A tyrosine on a helix of the target, the hydrogenase maturation factor HypA from Chrysiogenaceae, marks a site that runs along that helix and onto a neighboring strand. The binder is a nanobody whose CDR loops meet the helix, with CDR3 also pairing with the strand. Every structure and binding effect described here is a computational prediction, not a measurement.

Target sequence: MHEFSLIQNLLQQCEYHAEQAGSHKVLAIHVSIGMMAGVEPELFKRAYDTFRQQTVCSDAELEIHWQPLELFCLQCASLTSLHEPRYSCQQCGSTSVRVEKGEDILLMRLEME

Starting nanobody: EVQLAESGGGLVEPGGSLRLSCAASGRVSDLFLMGWGRQAPGKQRELVATIFINGKTYYVDSVKGRFTISRDNAKNTVYLQMNSLKPEDTAVYYCNAQLLGTISPSGISWGQGTQVTVSS

Folding the sequences together gives this model.
């Protein structure tokens, strides 16, 4: 299932970071889920709860941060935040935009012992 | 940004072997994983094998025991050794890579692909 591959990736990155920090226990995980990432937060959370056992994250709280679409306009340099899938500048109407946020799932930070 | 260049594809008889290579360039110090996907005619692309920064590997069930993924960190290169090839392995094989901190598939870079054809 697609969510299981994402959780495997997340847990592997958490394990890598714990190893680099010399930690054996993760306390909290902060993940950004972009509105356009194609992932339901509830399904992501259920998959996390299934696979976290027997890992450094077994007792870790997963905090999901919903990320609206953020666009930088290449024509007028405006930064726009949107709650709908509209890839145009809200100031000038240009479609020449760079997506700054809202299309990815990102590991924001970890809290470790 | 990461650029990926595949090589090693070709035509092989059933039961034969091929070794694919993929060299990464650009921003390569933060590669959390590298891997291979494939796309057969009329089908969607599927992941085949992945190797993580810590050396852990993953394989789709249909290739377990026949394919081996490996990584040469000095050359920023990933390899796929494909043994006991079958006609159903025929596909365009794509190298991929993902930077540390990105979780979603949209954070995966893909190469241009190399054709593998298994036929008598």
């Amino acid at each position: 299932m697609h969510e299981f591959s994402l959780i495997q990736n997340l847990l592997q990155q958490c394990e890598y970071h714990a190893e680099q920090a010399g930690s054996h226990k993760v306390l909290a995980i902060h993940v950004s889920i972009g509105m356009m990432a194609g992932v339901e937060p509830e399904l992501f959370k259920r998959a996390y709860d299934t696979f976290r056992q027997q890992t450094v994250c077994s007792d870790a709280e997963l905090e999901i941060h919903w990320q609206p679409l953020e666009l930088f306009c290449l024509q007028c340099a405006s930064l726009t935040s949107l709650h709908e899938p509209r890839y145009s500048c809200q100031q000038c109407g240009s479609t020449s935009v760079r997506v700054e946020k809202g299309e990815d799932i990102l590991l924001m930070r970890l809290e470790m012992e | 940004e990461v650029q990926l260049a595949e090589s090693g594809g070709g035509l092989v008889e059933p039961g034969g072997s091929l070794r694919l290579s993929c060299a990464a360039s650009g921003r390569v110090s933060d590669l959390f994983l590298m891997g291979w996907g494939r796309q057969a005619p009329g089908k969607q692309r599927e992941l085949v094998a992945t190797i993580f920064i810590n050396g852990k590997t993953y394989y789709v069930d249909s290739v377990k025991g026949r394919f081996t993924i490996s990584r040469d960190n000095a050359k920023n290169t990933v390899y796929l050794q494909m043994n006991s090839l079958k006609p159903e392995d025929t596909a365009v094989y794509y190298c991929n890579a993902q930077l540390l901190g990105t979780i979603s598939p949209s954070g995966i870079s893909w190469g241009q692909g190399t054709q593998v054809t298994v036929s008598s």

Numbering is sequential along each chain, rather than by an antibody scheme. Every swap is made in the binder, on the best design so far.

True or false: compared with the starting design, Lys56Ser changes predicted binding very little.

Result: False; predicted binding deteriorates. Lys56 in CDR2 has no steady target contact at this stage, and the serine variant cannot be placed reliably, so contacts do not explain the loss.

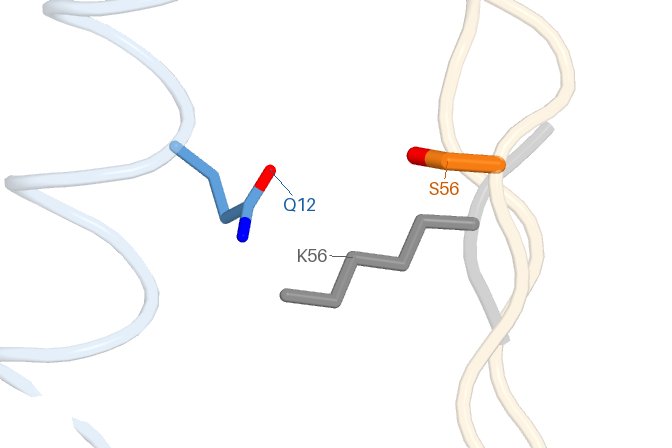
Lys56Ser is shown with target Gln12, with the old side chain gray, the new one orange and the target blue. The close-ups each come from a single predicted structure, whose polar contacts are dashed; a bond that most other predictions lack is treated as absent in the text.

Is the target predicted to be bound less tightly after Phe52Trp/Gly101Ala?

Result: Yes, less tightly. Phe52 in CDR2 rests against target Gln12, while the backbone of Gly101 in CDR3 hydrogen-bonds to target Gln13 and Leu107. Added bulk could disturb either spot, but the variant's position is uncertain.

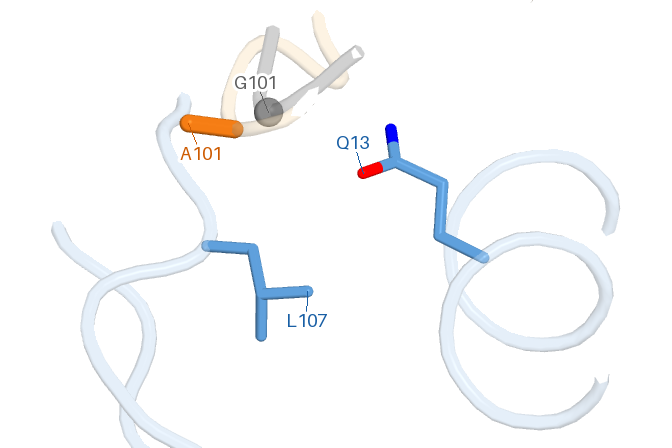
Gly101Ala is shown with target Gln13 and Leu107.

Is Phe32Leu/Ser104Ala/Ser106Leu an upgrade for predicted binding?

Result: No, it's a large downgrade. Phe32 in CDR1 covers target Asn9, Gln12 and Gln13, and the CDR3 serines hydrogen-bond along target Glu103 to Ile105. The swaps remove a ring and the serine hydroxyls together, and no dependable complex emerges to show which loss matters.

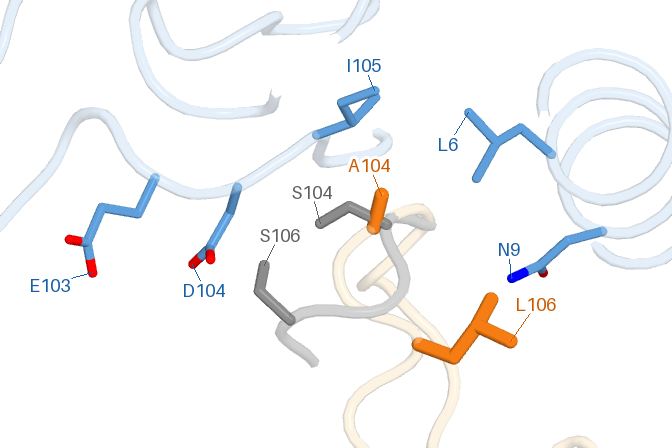
Ser104Ala/Ser106Leu is shown with target Glu103, Asp104 and Ile105.

Assuming the Ile103Val variant were built, would it beat the best design so far at binding?

Result: Probably not; they are predicted to be even, and isoleucine stays. This CDR3 side chain nestles among target Leu6, Leu10, Ile105, Leu106 and Leu107. Valine gives up the last two, picks up target Asn9 and keeps the backbone bond to target Ile105, suggesting that a smaller branched hydrophobe suffices.

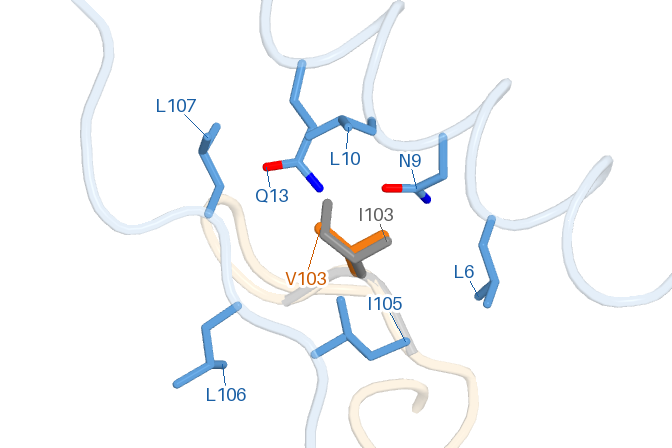
Ile103Val is shown among target Leu6, Asn9, Leu10 and Ile105 to Leu107.

True or false: Leu33Phe/Leu100Tyr makes little difference to modelled binding.

Result: False; modelled binding deteriorates sharply. Leu33 in CDR1 grazes target Asn9, and Leu100 in CDR3 lies against target Gln13, Tyr16 and His17. Aromatic rings may crowd the helix, though there is no trustworthy structure to confirm it.

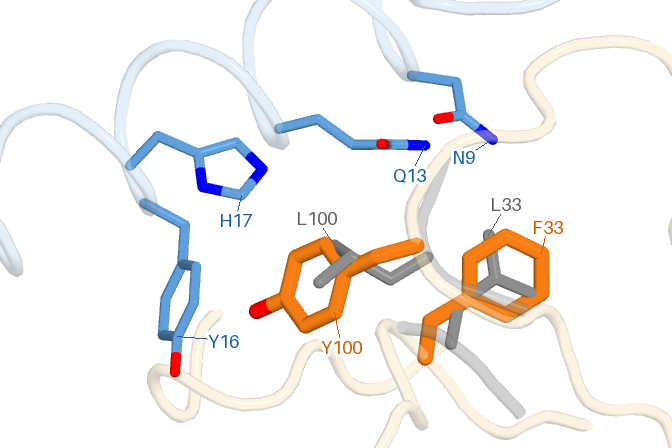
Leu33Phe/Leu100Tyr is shown with target Asn9, Gln13, Tyr16 and His17.

Should we expect a looser hold on the target after Leu100Ser/Ile103Met?

Result: Yes, a far looser one is predicted, with no settled placement. Serine strips away most of the nonpolar surface that binder Leu100 offers the helix, and methionine puts a flexible chain where branched binder Ile103 fits between helix and strand. Either could be responsible.

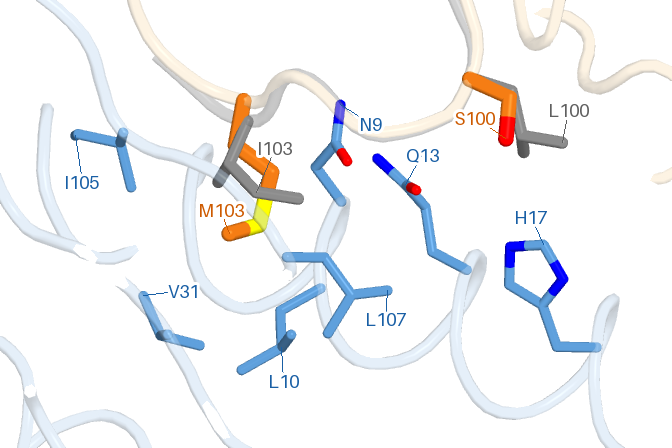
Leu100Ser/Ile103Met is shown with target Leu10, Gln13, His17, Ile105 and Leu107.

Does Phe32Gln/Gly101Asn/Ile103Tyr upgrade computed binding?

Result: No, it's a steep downgrade. The binder trades its ring over target Gln12 and Gln13 for an amide, adds a side chain at the strand-pairing glycine and brings a large phenol to an aliphatic patch. Each is a plausible cost, but the new contacts are unresolved.

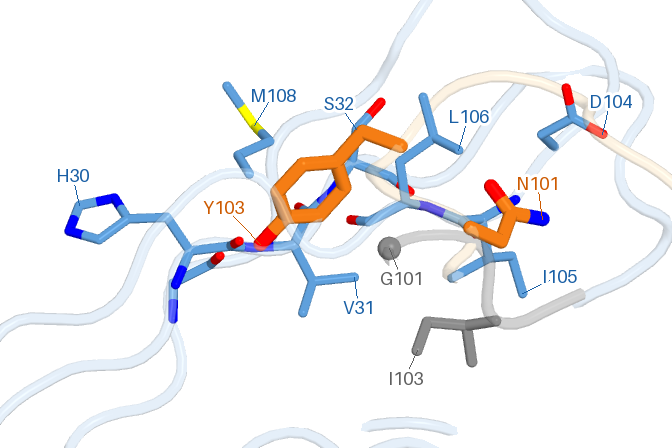
Gly101Asn/Ile103Tyr is laid onto the earlier design's pose, near target Val31, Asp104, Ile105 and Leu106.

If the Asn54Arg variant were made, would it outbind the best design so far?

Result: Probably not; the prediction is a tie, so asparagine stays. Asn54 in CDR2 has no lasting contact, whereas arginine leans on target Tyr16 and forms a salt bridge with target Glu19. Binder Phe32 also gains target Tyr16, while binder Ile103 loses target Leu106. The cost of desolvating and ordering arginine may cancel the gains.

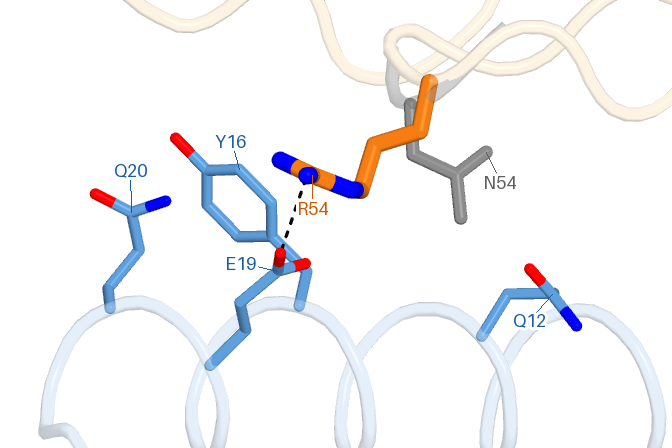
Asn54Arg is shown with target Gln12, Tyr16, Glu19 and Gln20.

True or false: Tyr58Phe/Ser106Tyr leaves predicted binding nearly unchanged.

Result: False; predicted binding weakens. Tyr58 in CDR2 makes no consistent contact, but binder Ser106 hydrogen-bonds to target Glu103 and Asp104. Tyrosine may be too large beside that loop, although the placement is doubtful and neither swap is tested alone.

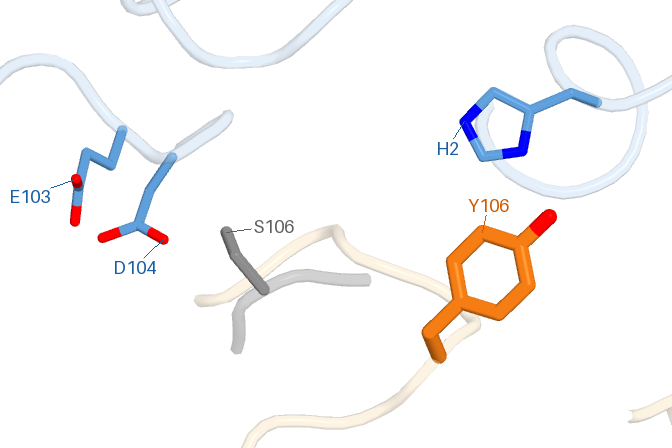
Ser106Tyr is laid onto the earlier design's pose, near target His2, Glu103 and Asp104.

Will the modelled grip on the target slacken after Asn54Lys/Gly101Gln/Gly107Tyr?

Result: Yes, greatly. Binder Asn54 has no steady partner, while binder Gly101 pairs with target Leu107 and binder Gly107 brushes target Asp104. Glycine allows backbone shapes that other residues resist, so CDR3 may be distorted, but no clear binding mode is found.

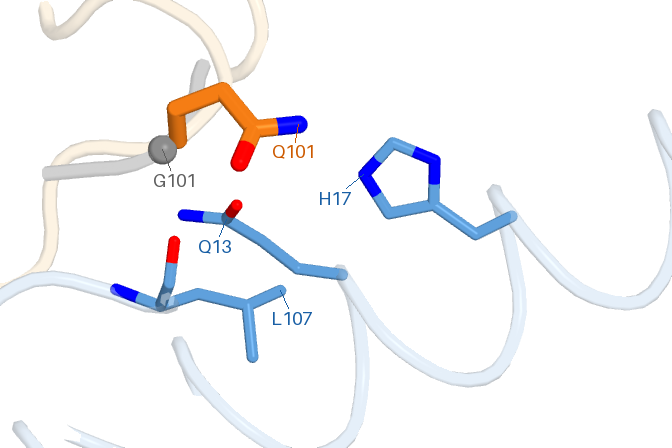
Gly101Gln is shown with target Gln13, His17 and Leu107.

Is Leu33Val/Gln98Glu a step up in predicted binding?

Result: No, it's a step down. Gln98 in CDR3 hydrogen-bonds to target Asn9, which binder Leu33 just reaches. Valine is shorter, and glutamate replaces a hydrogen-bond donor with a negative charge. With the variant's geometry uncertain, either change may contribute.

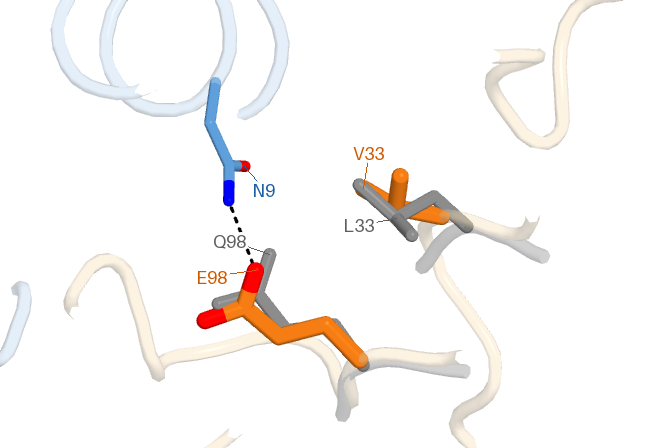
Leu33Val/Gln98Glu is shown with target Asn9.

Once built, would Leu100Met/Gly101Ala/Pro105Leu bind better than the best design so far?

Result: Probably not; it is predicted to fall short. These CDR3 swaps alter the leucine on the target helix, the glycine on the strand and a rigid proline against target Leu6. The loop may lose its shape, though no reliable complex shows this.

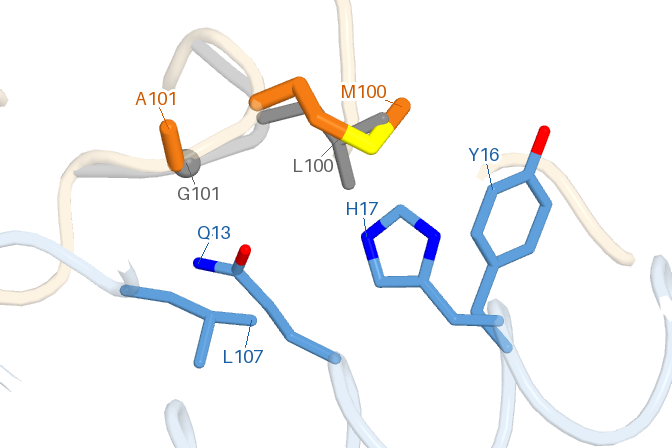
Leu100Met/Gly101Ala is shown with target Gln13, Tyr16, His17 and Leu107.

True or false: Ile53Pro/Tyr58Gln/Ile108Phe hardly alters computed binding.

Result: False; computed binding improves, and all three swaps carry forward. Pro53 in CDR2 sits against target Tyr16 as isoleucine did, while binder positions 58 and 108 lack steady contacts before and after. Binder Phe32 gains target Tyr16, and binder Ile103 loses target Leu106. Proline may stiffen CDR2, but no single swap can take the credit.

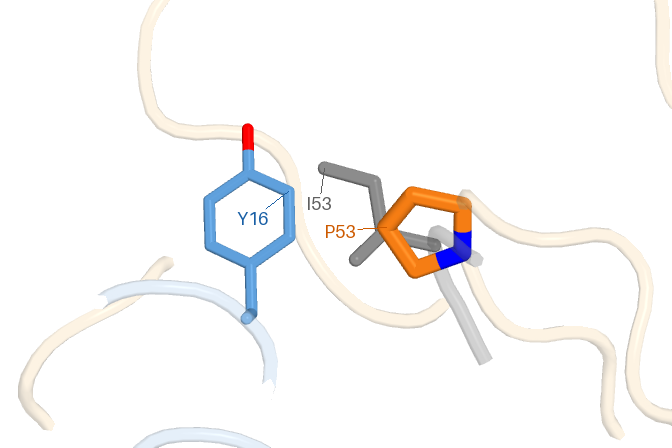
Ile53Pro is shown with target Tyr16.

Is the target expected to be held less tightly after Leu31Ile/Pro53Ile/Gln98Leu?

Result: No, about equally tightly, and the swaps are set aside. Position 31 in CDR1 still has no steady contact, and binder position 53 still meets target Tyr16. Binder Leu98 loses the hydrogen bond to target Asn9, but the backbone of binder Ile103 gains one, perhaps compensating. In this combination, Pro53 appears dispensable.

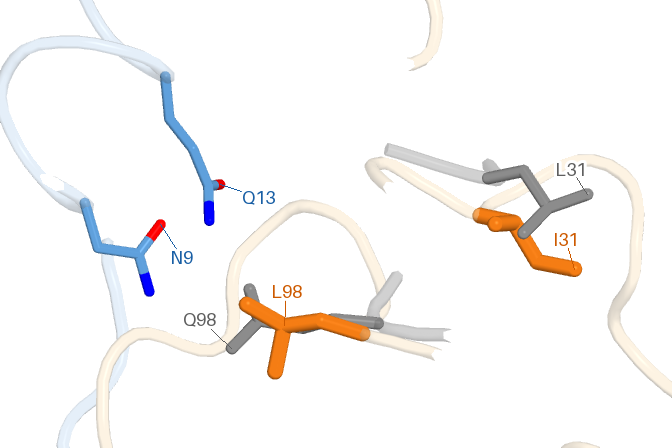
Leu31Ile/Gln98Leu is shown with target Asn9 and Gln13.

Is Leu100Asn a predicted binding upgrade over the best design so far?

Result: No, it's a downgrade. Leucine's spread across target Gln13, Tyr16 and His17 gives way to a hydrogen bond with His17, and binder Phe32 leaves target Gln12. The lost packing seems to outweigh that bond and the new contacts made by binder Asn54 and Ser104.

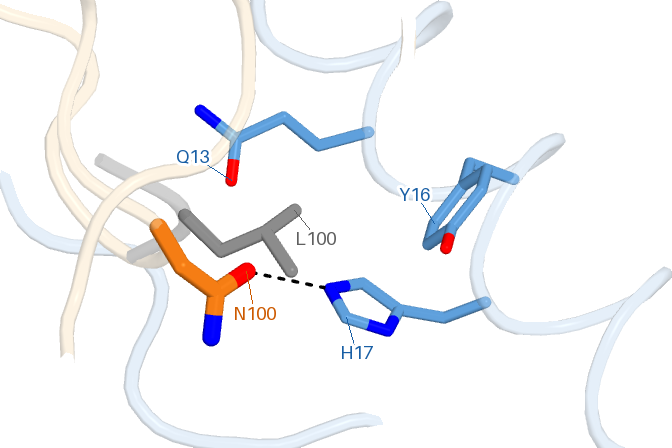
Leu100Asn is shown with target Gln13, Tyr16 and His17.

Assuming the Leu100Pro variant were built, would it beat the best design so far at binding?

Result: Most likely, yes; predicted binding improves, and the swap is kept. Proline only skims target Gln13, but binder Phe32, Leu33 and Phe52 gain target His17, Gln13 and Tyr16, respectively. Some contacts lapse, including the bond from binder Gln98 to target Asn9. Unlike asparagine, proline may repay its lost packing by constraining CDR3 and letting the other loops settle onto the helix.

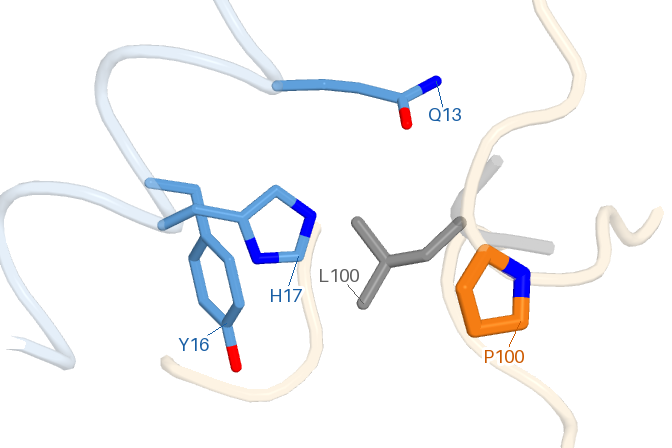
Leu100Pro is shown with target Gln13, Tyr16 and His17.

True or false: Gly101Ala/Phe108Trp changes predicted binding very little.

Result: False; predicted binding deteriorates badly. Binder Ala101 keeps the backbone bond to target Leu107 but loses the one to target Gln13, and binder Phe32 and Leu33 give up their new helix contacts. Either ring at binder position 108 merely grazes target Asn9. That casts suspicion on alanine's methyl group, without isolating it.

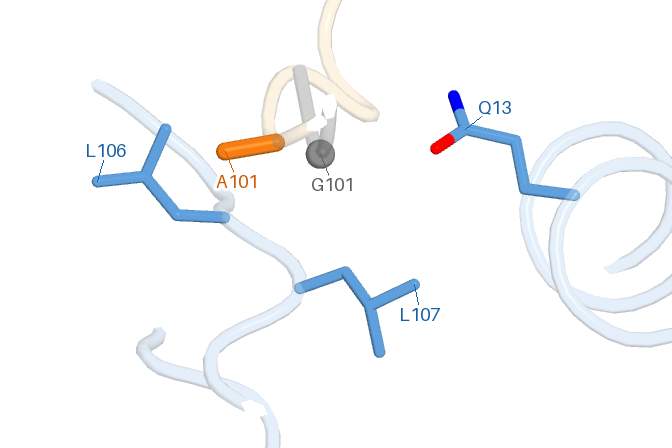
Gly101Ala is shown with target Gln13, Leu106 and Leu107.

Is the target predicted to be bound less tightly after Leu31Ile/Ser104Asn?

Result: No, more tightly, and both swaps are kept. Binder position 31 remains without a steady contact. Binder Asn104 loses serine's backbone pairing with target Ile105 but still hydrogen-bonds to that residue's backbone, and now also bonds to and lies against target Asp104. Binder Ser106 loses its hydrogen bonds, so the longer amide may be taking over that role, though Ile31 could help indirectly.

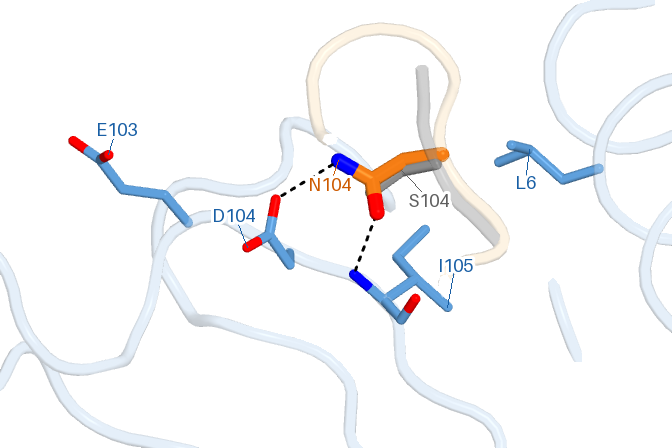
Ser104Asn is shown with target Leu6, Glu103, Asp104 and Ile105.

The best design overall carries Leu31Ile/Ile53Pro/Tyr58Gln/Leu100Pro/Ser104Asn/Ile108Phe. It is predicted to bind far better than the start, and its interface is modelled with confidence.

Final nanobody: EVQLAESGGGLVEPGGSLRLSCAASGRVSDIFLMGWGRQAPGKQRELVATIFPNGKTQYVDSVKGRFTISRDNAKNTVYLQMNSLKPEDTAVYYCNAQLPGTINPSGFSWGQGTQVTVSS

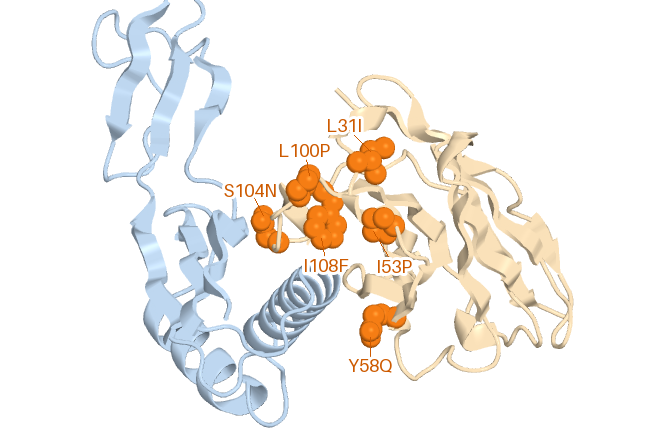
The whole final complex is shown with the target pale blue, the binder pale orange and the side chains that differ from the start as orange spheres.

Along the target's strand, the predictions favor a CDR3 that pairs backbone to backbone. That means glycine at binder position 101, a branched hydrophobe such as isoleucine or valine at 103 against target Leu6, Leu10 and Ile105, and a compact polar residue such as asparagine at binder position 104.

On the helix, they favor nonpolar cover for target Gln13 and Tyr16, supplied by binder Phe32, Leu33, Phe52 and Pro53, with proline at binder position 100. Polar contacts complete the final model, where binder Lys56 forms a salt bridge with target Glu15 and binder Gln58 hydrogen-bonds to target Gln12.

The predictions disfavor asparagine at binder position 100. They also disfavor every variant that replaces binder Gly101 or Phe32 or puts a longer side chain at binder position 103 or 106, although those swaps always come with others. An added salt bridge or hydrogen bond does not by itself ensure better predicted binding.